The target is a cyanovirin-N domain-containing protein from Mortierella, and the sequence used here may represent a single domain of it.

Target sequence: MSGNFSQTSNRITLVDGHILSAHCRKANGEWNESKIDLNDFIGNEDGSFEWNGVNFSQTARDTSLLLGDEAKIVADLQSRDQHLKKSTLNLDERITNVDGRLVFGEF

Its binding site spans strands, loops and short helical stretches. The surface is largely polar, with several acidic side chains and many amides. The binder is a 78-residue minibinder that presents two helices and the loop between them.

Starting binder: MTEKEKEELKEIIKEQKGTISDHHAYMRSRYAEHAKKALEEGEEEFDPAENKEMRELGEIQYQLQKALRALYKILAAN

The predicted pose of the binder on its target:
């Protein structure tokens, strides 16, 4: 199943503004704590979060996790002309729980 | 695309990520220098949106991220 890690994970947290940590359910029903560095695949394109970029946190302010039906991040991102723009990204679009491990879907 | 070509593209992507990281570090260094000078001149704070160099560096950063996305799009299509 592509994406939707939050539907099978709990204790979802954001460490240091760019490390996603969750307690993910395995296929056998057991739980595994997993972490993934969002800086490896999320960038800032002109003040907006973008998948398949890198190092968004280097130009972000006040990054926080917004948990609801889906897990989202919110931050003020520096634009190409150096203004801060508020942006939101739905992490469930590309992050999947694969047998208790958080995995980024590049495509 | 062959498996060899895919691996070559992945290496180019890895190099591009490194370039983006180096450029971020350079931008942080330039910001710090401008901010220091602004404080020495008695300004309340430094506004990078009003600084030509910081705007030019921001444009370069934008183009680097855009190029990375294009590389990933090619990888995904093949």
């Amino acid at each position: 199943m592509s994406g939707n890690f939050s539907q099978t994970s709990n204790r979802i947290t954001l460490v240091d503004g760019h490390i996603l940590s969750a307690h993910c359910r395995k296929a056998n029903g057991e739980w595994n704590e997993s972490k993934i560095d969002l800086n490896d695949f999320i960038g800032n394109e002109d003040g907006s979060f973008e998948w398949n970029g890198v190092n968004f946190s280097q130009t972000a302010r006040d990054t926080s996790l917004l948990l609801g039906d889906e897990a989202k991040i919110v931050a003020d991102l520096q634009s190409r002309d150096q203004h801060l723009k508020k942006s939101t990204l739905n992490l469930d679009e590309r992050i999947t729980n694969v047998d208790g491990r958080l995995v980024f879907g590049e495509f | 695309m062959t498996e060899k070509e895919k691996e070559e593209l992945k290496e180019i992507i890895k190099e591009q990520k490194g370039t983006i990281s180096d450029h971020h570090a350079y931008m942080r260094s330039r910001y710090a220098e401008h901010a220091k000078k602004a404080l020495e001149e008695g300004e309340e704070e430094f506004d990078p949106a009003e600084n030509k160099e910081m705007r030019e560096l921001g444009e370069i950063q934008y183009q680097l991220q855009k190029a990375l996305r294009a590389l990933y799009k090619i990888l995904a299509a093949n």

Every structure and binding outcome here comes from computation, with nothing measured in the laboratory. Each trial mutates the best design so far and is compared with it, and a mutation is carried forward only where stated.

Problem: What does Ile20→Thr, in the binder's first helix, do to predicted binding?

Solution: Predicted affinity falls. Ile20 rests against the target's Val54, a nonpolar side chain on a polar surface. Threonine is smaller and carries a hydroxyl, so it probably covers the valine less well. The variant has no reliably modelled position on the target.

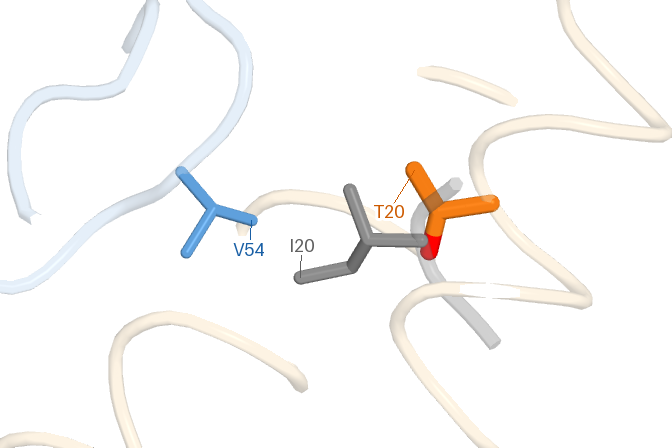
Ile20→Thr is shown near the target's Val54, with the old side chain gray, the new one orange and target residues blue. Dashes in these pictures mark polar contacts in a single prediction; some don't hold up in repeat predictions, and the text doesn't count them.

Problem: How does the design respond to Leu68→Ser in the second helix?

Solution: The mutation is computed to be unfavorable. Leu68 lies against the target loop formed by Asn52, Gly53 and Val54. The new complex is too uncertain to read contacts from, but serine is probably too short to reach that loop.

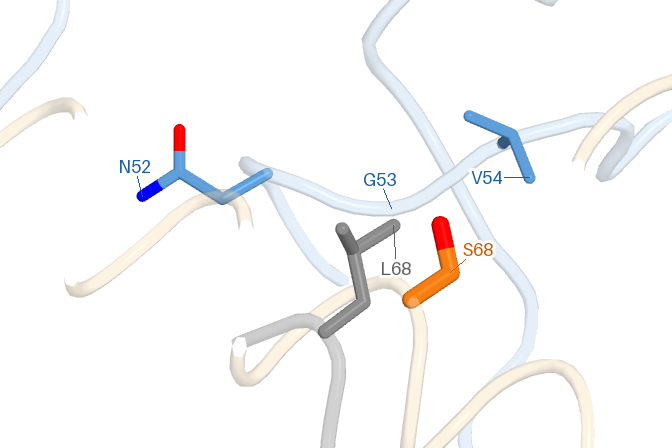
Leu68→Ser is shown with the target's Asn52, Gly53 and Val54.

Problem: What follows from Tyr62→Met, also in the second helix?

Solution: Predicted binding is greatly reduced. Tyr62 lies against the target's Glu45, Asp46 and Arg80, and the methionine variant finds no dependable placement. A flat ring with a polar tip plausibly suits these charged residues better than a flexible, nonpolar chain.

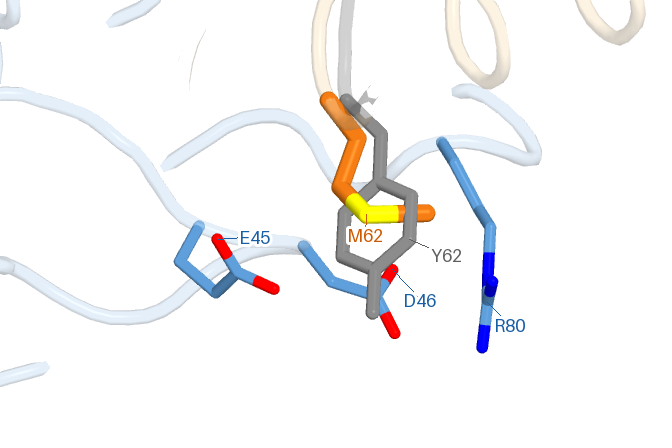
Tyr62→Met appears beside the target's Glu45, Asp46 and Arg80.

Problem: What is the effect of Arg69→Ala in the second helix?

Solution: It is predicted to be deleterious. Arg69 forms salt bridges with the target's Glu45 and Glu50. Alanine has neither the charge nor the reach to pair with them, which likely explains why the modelled docking becomes uncertain.

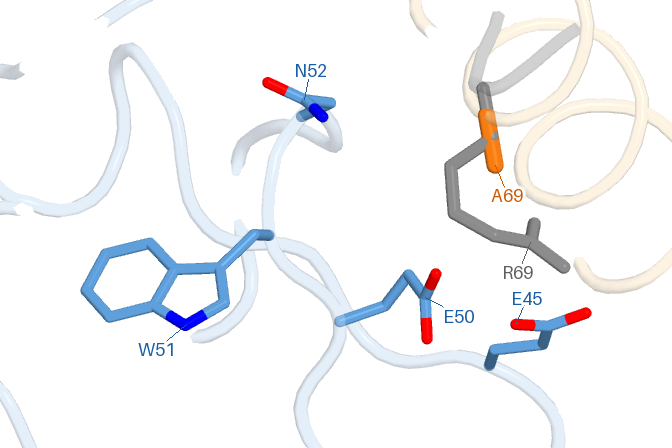
Arg69→Ala is drawn with the target's Glu45, Glu50, Trp51 and Asn52.

Problem: How does Gln65→Leu, in the second helix, fare?

Solution: Predicted affinity falls sharply. Gln65 hydrogen-bonds to the backbone of the target's Val54. Leucine cannot make that bond and may leave a polar backbone group covered but unpaired. No trustworthy arrangement of the complex emerges.

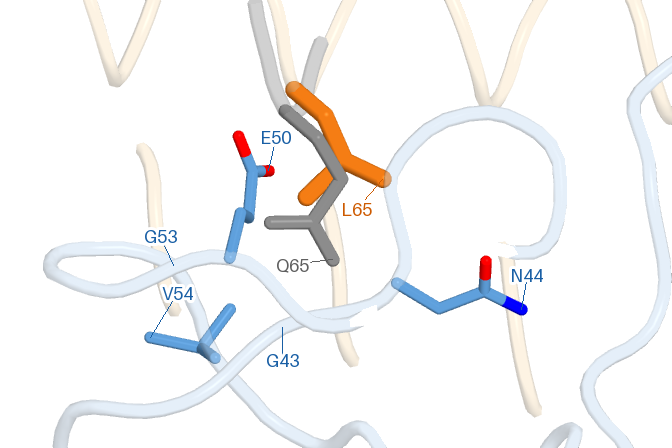
Gln65→Leu is shown among the target's Gly43, Asn44, Glu50, Gly53 and Val54.

Problem: What happens with Ala49→Leu, in the loop between the binder's helices?

Solution: This change is predicted to be severely damaging. Ala49 nestles against the target's Gln82 and His83. The variant cannot be placed with confidence, and a reasonable inference is that leucine needs more room than this close approach allows.

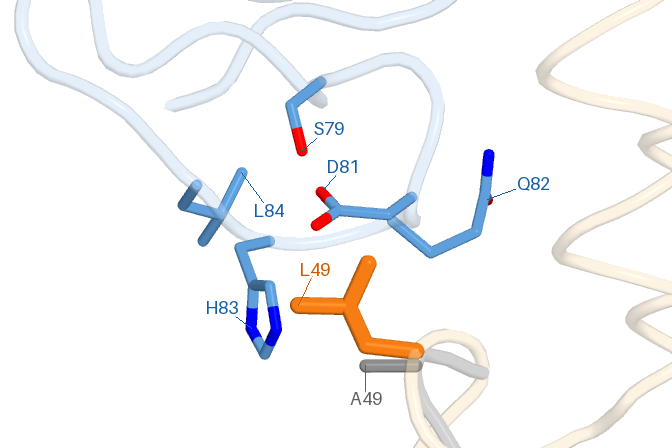
Ala49→Leu, laid onto the earlier design's pose, is shown with the target's Ser79, Asp81, Gln82, His83 and Leu84.

Problem: What does Ile20→Val do in the first helix?

Solution: Predicted binding is reduced. Valine keeps the branched, nonpolar character with which Ile20 meets the target's Val54, yet the binding geometry becomes doubtful. Threonine and valine are both shorter than isoleucine, so lost reach could explain both results.

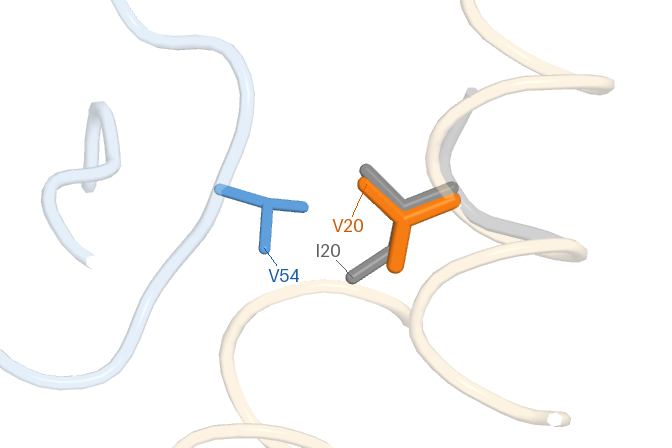
Ile20→Val appears next to the target's Val54.

Problem: How does Ile20→Tyr compare with the best design so far?

Solution: It is computed to be strongly unfavorable. The contact between Ile20 and the target's Val54 gives way to a complex with no settled orientation. Tyrosine has ample reach, but its rigid ring is probably too bulky for the space.

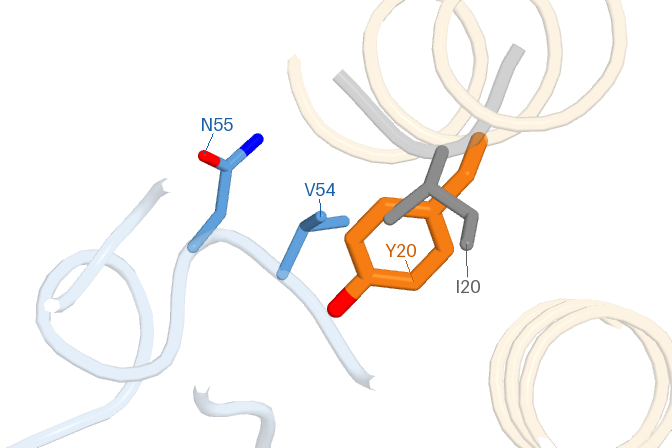
Tyr20 from Ile20→Tyr is laid onto the earlier design's pose beside the target's Val54 and Asn55.

Problem: What comes of Tyr31→Met in the first helix?

Solution: Predicted affinity rises, and Met31 is carried forward. Tyr31 makes no consistent contact with the target, and methionine only grazes the target's Gln78 and Gln82. New hydrogen bonds appear elsewhere: from the backbone of binder Met54 to target Gln82, between the backbones of binder Glu59 and target Arg80, and from binder Gln61 to the backbone of target Asn44. The slimmer side chain may let the binder settle closer, which would make the benefit indirect.

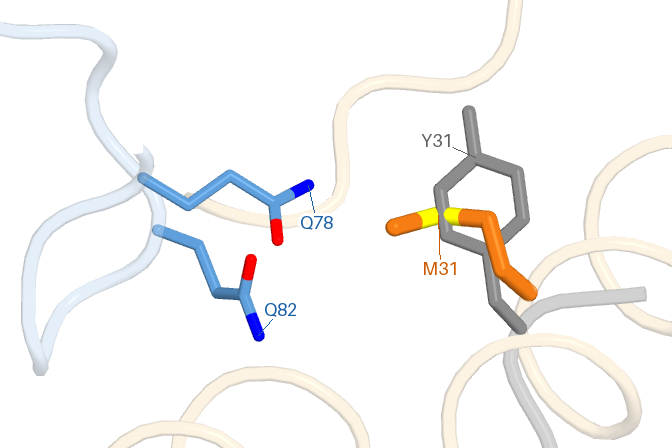
Tyr31→Met is shown with the target's Gln78 and Gln82.

Problem: What is the outcome of Gln65→Asp in the second helix?

Solution: Predicted binding is much reduced. Gln65 can donate a hydrogen bond to the backbone of the target's Val54, whereas aspartate is shorter and brings negative charge toward an acidic region. The resulting complex is poorly defined. Leucine and aspartate both lack a side-chain donor, suggesting that this is what the position needs.

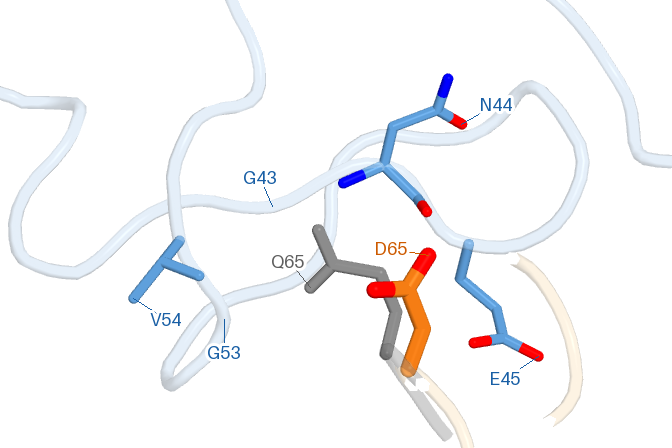
Gln65→Asp is drawn among the target's Gly43, Asn44, Glu45, Gly53 and Val54.

Problem: How does the design take Arg28→Tyr in the first helix?

Solution: The swap is predicted to be highly deleterious. Arg28 hydrogen-bonds to the target's Gln58, and with tyrosine there the binder has no convincing placement. A stiff ring probably cannot follow the path of the long, flexible arginine and may crowd the surface.

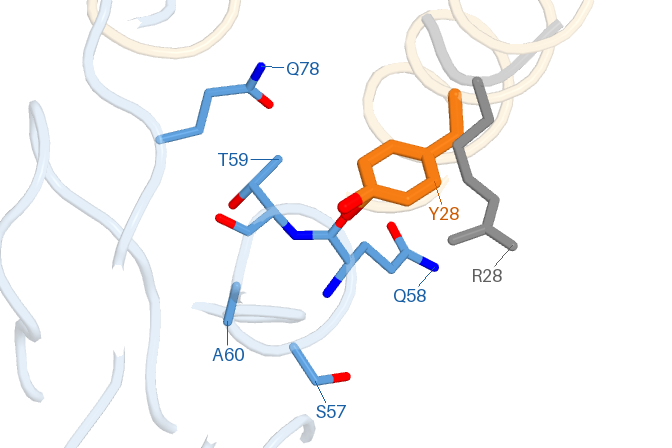
Arg28→Tyr appears with the target's Ser57, Gln58, Thr59, Ala60 and Gln78.

Problem: What does His24→Asn, in the first helix, do to the design?

Solution: It is computed to be favorable, and Asn24 joins Met31 in the best design so far. His24 leans on the target's Asn55 and Gln58. Asparagine stays against Gln58 and adds a hydrogen bond to it, suggesting that a compact amide is a better partner for this glutamine. The binder's Met54 also gains packing against target Gln82. The gain comes despite lost hydrogen bonds from binder Ser21 to target Asn55 and from binder Arg28 to target Gln58.

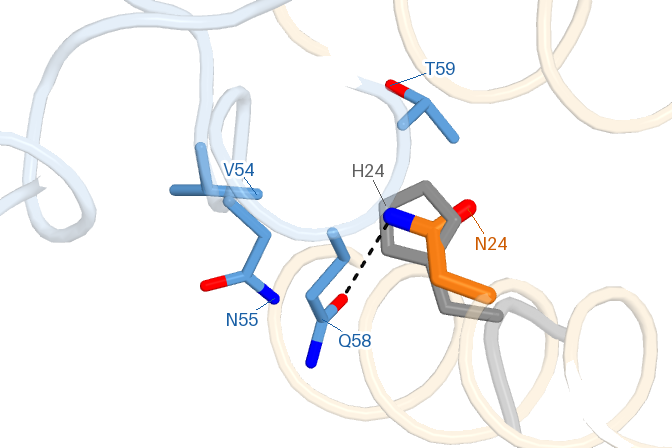
His24→Asn is shown beside the target's Val54, Asn55, Gln58 and Thr59.

Problem: What results from Ile20→Arg in the first helix?

Solution: Predicted affinity falls steeply. Where Ile20 covers the target's Val54, arginine introduces a long, charged group, and the modelled complex becomes unreliable. As with tyrosine, excess size is a likely cause, perhaps compounded by placing a charge against a nonpolar side chain.

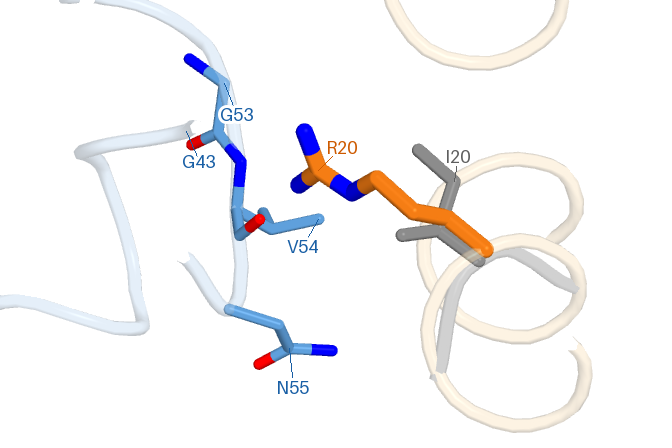
Ile20→Arg, laid onto the earlier design's pose, is drawn with the target's Gly43, Gly53, Val54 and Asn55.

Problem: What is the effect of Glu59→Gln in the second helix?

Solution: Predicted binding is essentially unchanged, so Glu59 stays. Glutamine gives up the salt bridge to the target's Arg80 but keeps the backbone-to-backbone hydrogen bond, lies against that arginine and hydrogen-bonds to the target's Asp81. The binder's Tyr72 also picks up contact with target Phe107. These gains appear to offset the lost charge pair.

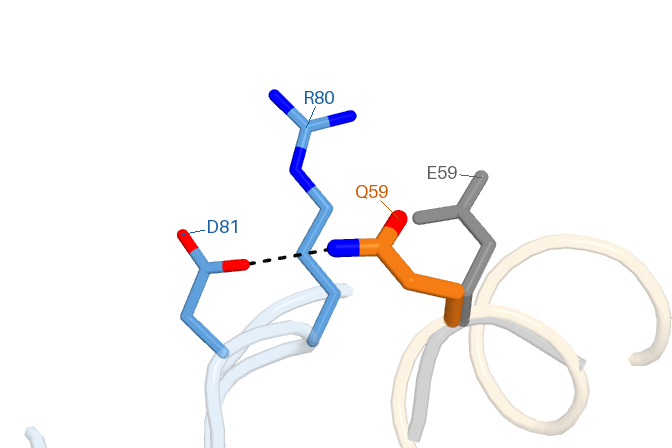
Glu59→Gln appears with the target's Arg80 and Asp81.

Problem: How does Tyr62→Trp fare in the second helix?

Solution: It is predicted to be damaging. Tryptophan touches the same target residues as tyrosine, namely Glu45, Asp46 and Arg80, so the contacts alone do not explain the loss. It and methionine both lack tyrosine's hydroxyl and exact shape, either of which may matter.

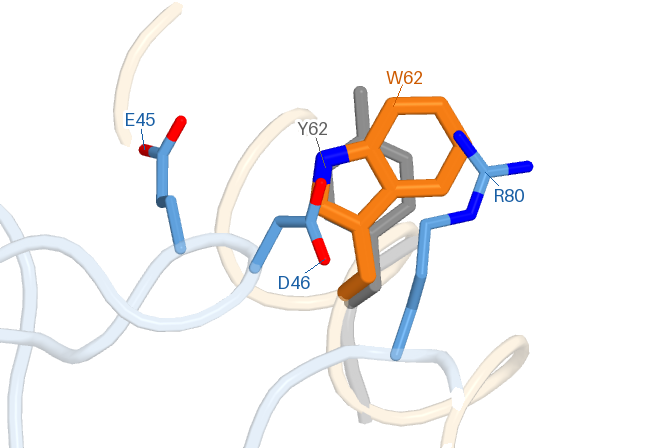
Tyr62→Trp is shown against the target's Glu45, Asp46 and Arg80.

Problem: What follows from Lys17→Glu in the first helix?

Solution: The mutation is computed to be very unfavorable. Both side chains lie against the target's Val54, so packing does not account for the difference. Charge may: the target's Asp40 is nearby and would be expected to attract lysine but repel glutamate.

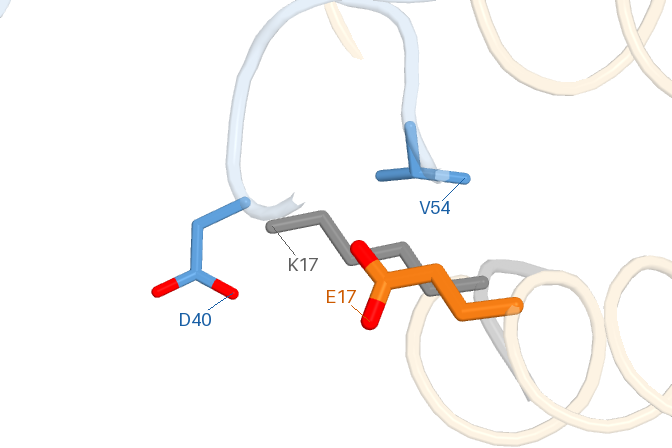
Lys17→Glu is drawn with the target's Asp40 and Val54.

Problem: What does Ile20→Trp do in the first helix?

Solution: Predicted binding is drastically reduced. Tryptophan probably overfills the space that Ile20 occupies beside the target's Val54, and no credible docking is found. The pattern suggests a narrow size window, with smaller residues lowering predicted affinity and larger ones lowering it much further.

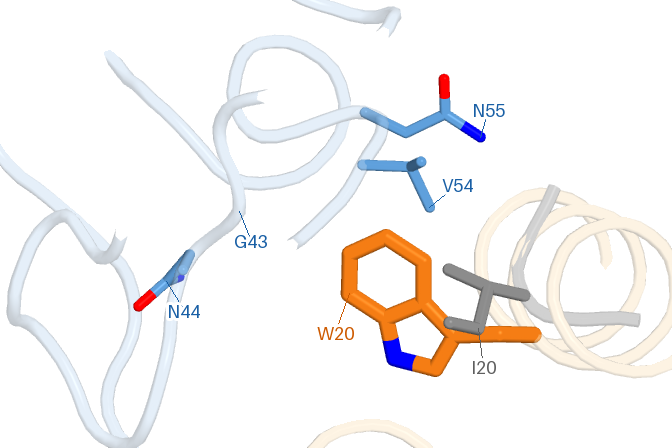
Ile20→Trp, laid onto the earlier design's pose, appears with the target's Gly43, Asn44, Val54 and Asn55.

Problem: How does the design respond to Gly58→Tyr in the second helix?

Solution: Predicted affinity falls a long way. The binder's Gly58 only brushes the target's Arg80 and Gln82, and the tyrosine variant has no well-defined position on the target. Light contact need not mean spare room, since glycine may be what lets the helix approach so closely.

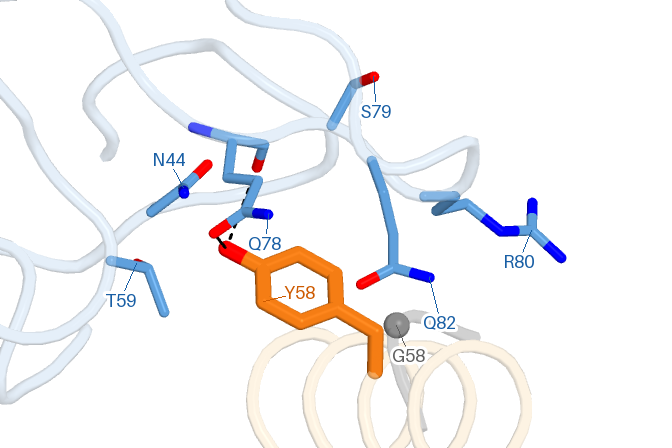
Gly58→Tyr is shown among the target's Asn44, Thr59, Gln78, Ser79, Arg80 and Gln82.

Problem: What comes of Leu68→Gln in the second helix?

Solution: The change is predicted to be beneficial, and Gln68 is kept. Leucine at this stage lies against the target's Gly53 and Val54, while glutamine retains only the Val54 contact. Elsewhere, the binder's Lys17 gains packing and a salt bridge with target Asp40, plus a backbone hydrogen bond to target Asn55, although binder Arg28 no longer rests on target Gln58. Unlike serine, glutamine is long enough to reach the valine, and its amide may suit the polar surroundings better than leucine does. Part of the gain may come from the shift at Lys17.

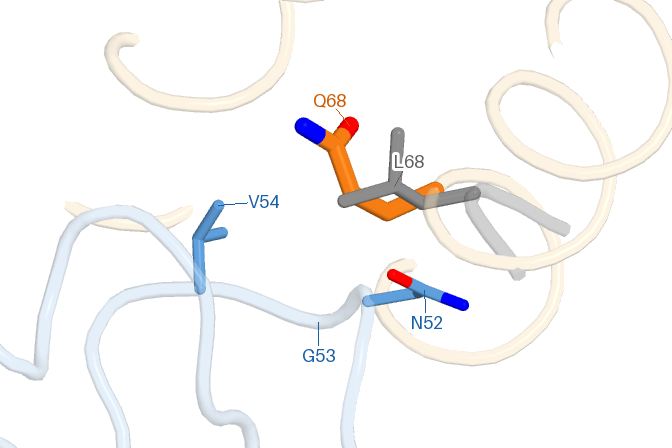
Leu68→Gln is drawn beside the target's Asn52, Gly53 and Val54.

The best design overall carries His24→Asn + Tyr31→Met + Leu68→Gln. Its predicted binding is greatly improved over the start, and its interface is modelled with confidence.

Final binder: MTEKEKEELKEIIKEQKGTISDHNAYMRSRMAEHAKKALEEGEEEFDPAENKEMRELGEIQYQLQKAQRALYKILAAN

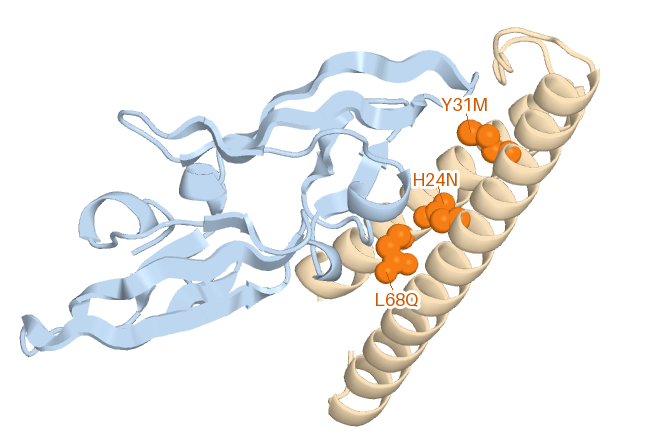
The whole final complex is shown with the target pale blue, the binder pale orange and the side chains that differ from the start as orange spheres.

Against this target, the predictions favor a close fit around its Val54. That means isoleucine at binder position 20, a glutamine at 65 to hydrogen-bond to the valine's backbone, and a side chain with enough reach at 68, where glutamine does best of those tried. They also favor positive charge facing the target's acidic residues, with binder Lys17 at Asp40 and binder Arg69 at Glu45 and Glu50.

On the rest of the site, the predictions prefer binder Tyr62 against the target's Glu45, Asp46 and Arg80, and binder Asn24 and Arg28 as hydrogen-bonding partners for the target's Gln58. Binder position 59 accepts either glutamate or glutamine opposite the target's Arg80. Near the target's Gln82, small or slim binder residues are favored: Ala49, Gly58 and Met31.

The changes to avoid, by these predictions, are added bulk at binder positions 20, 49 and 58, a ring at 28, shortened side chains at 20, 68 and 69, negative charge at 17, and loss of the tyrosine at 62 or the amide at 65.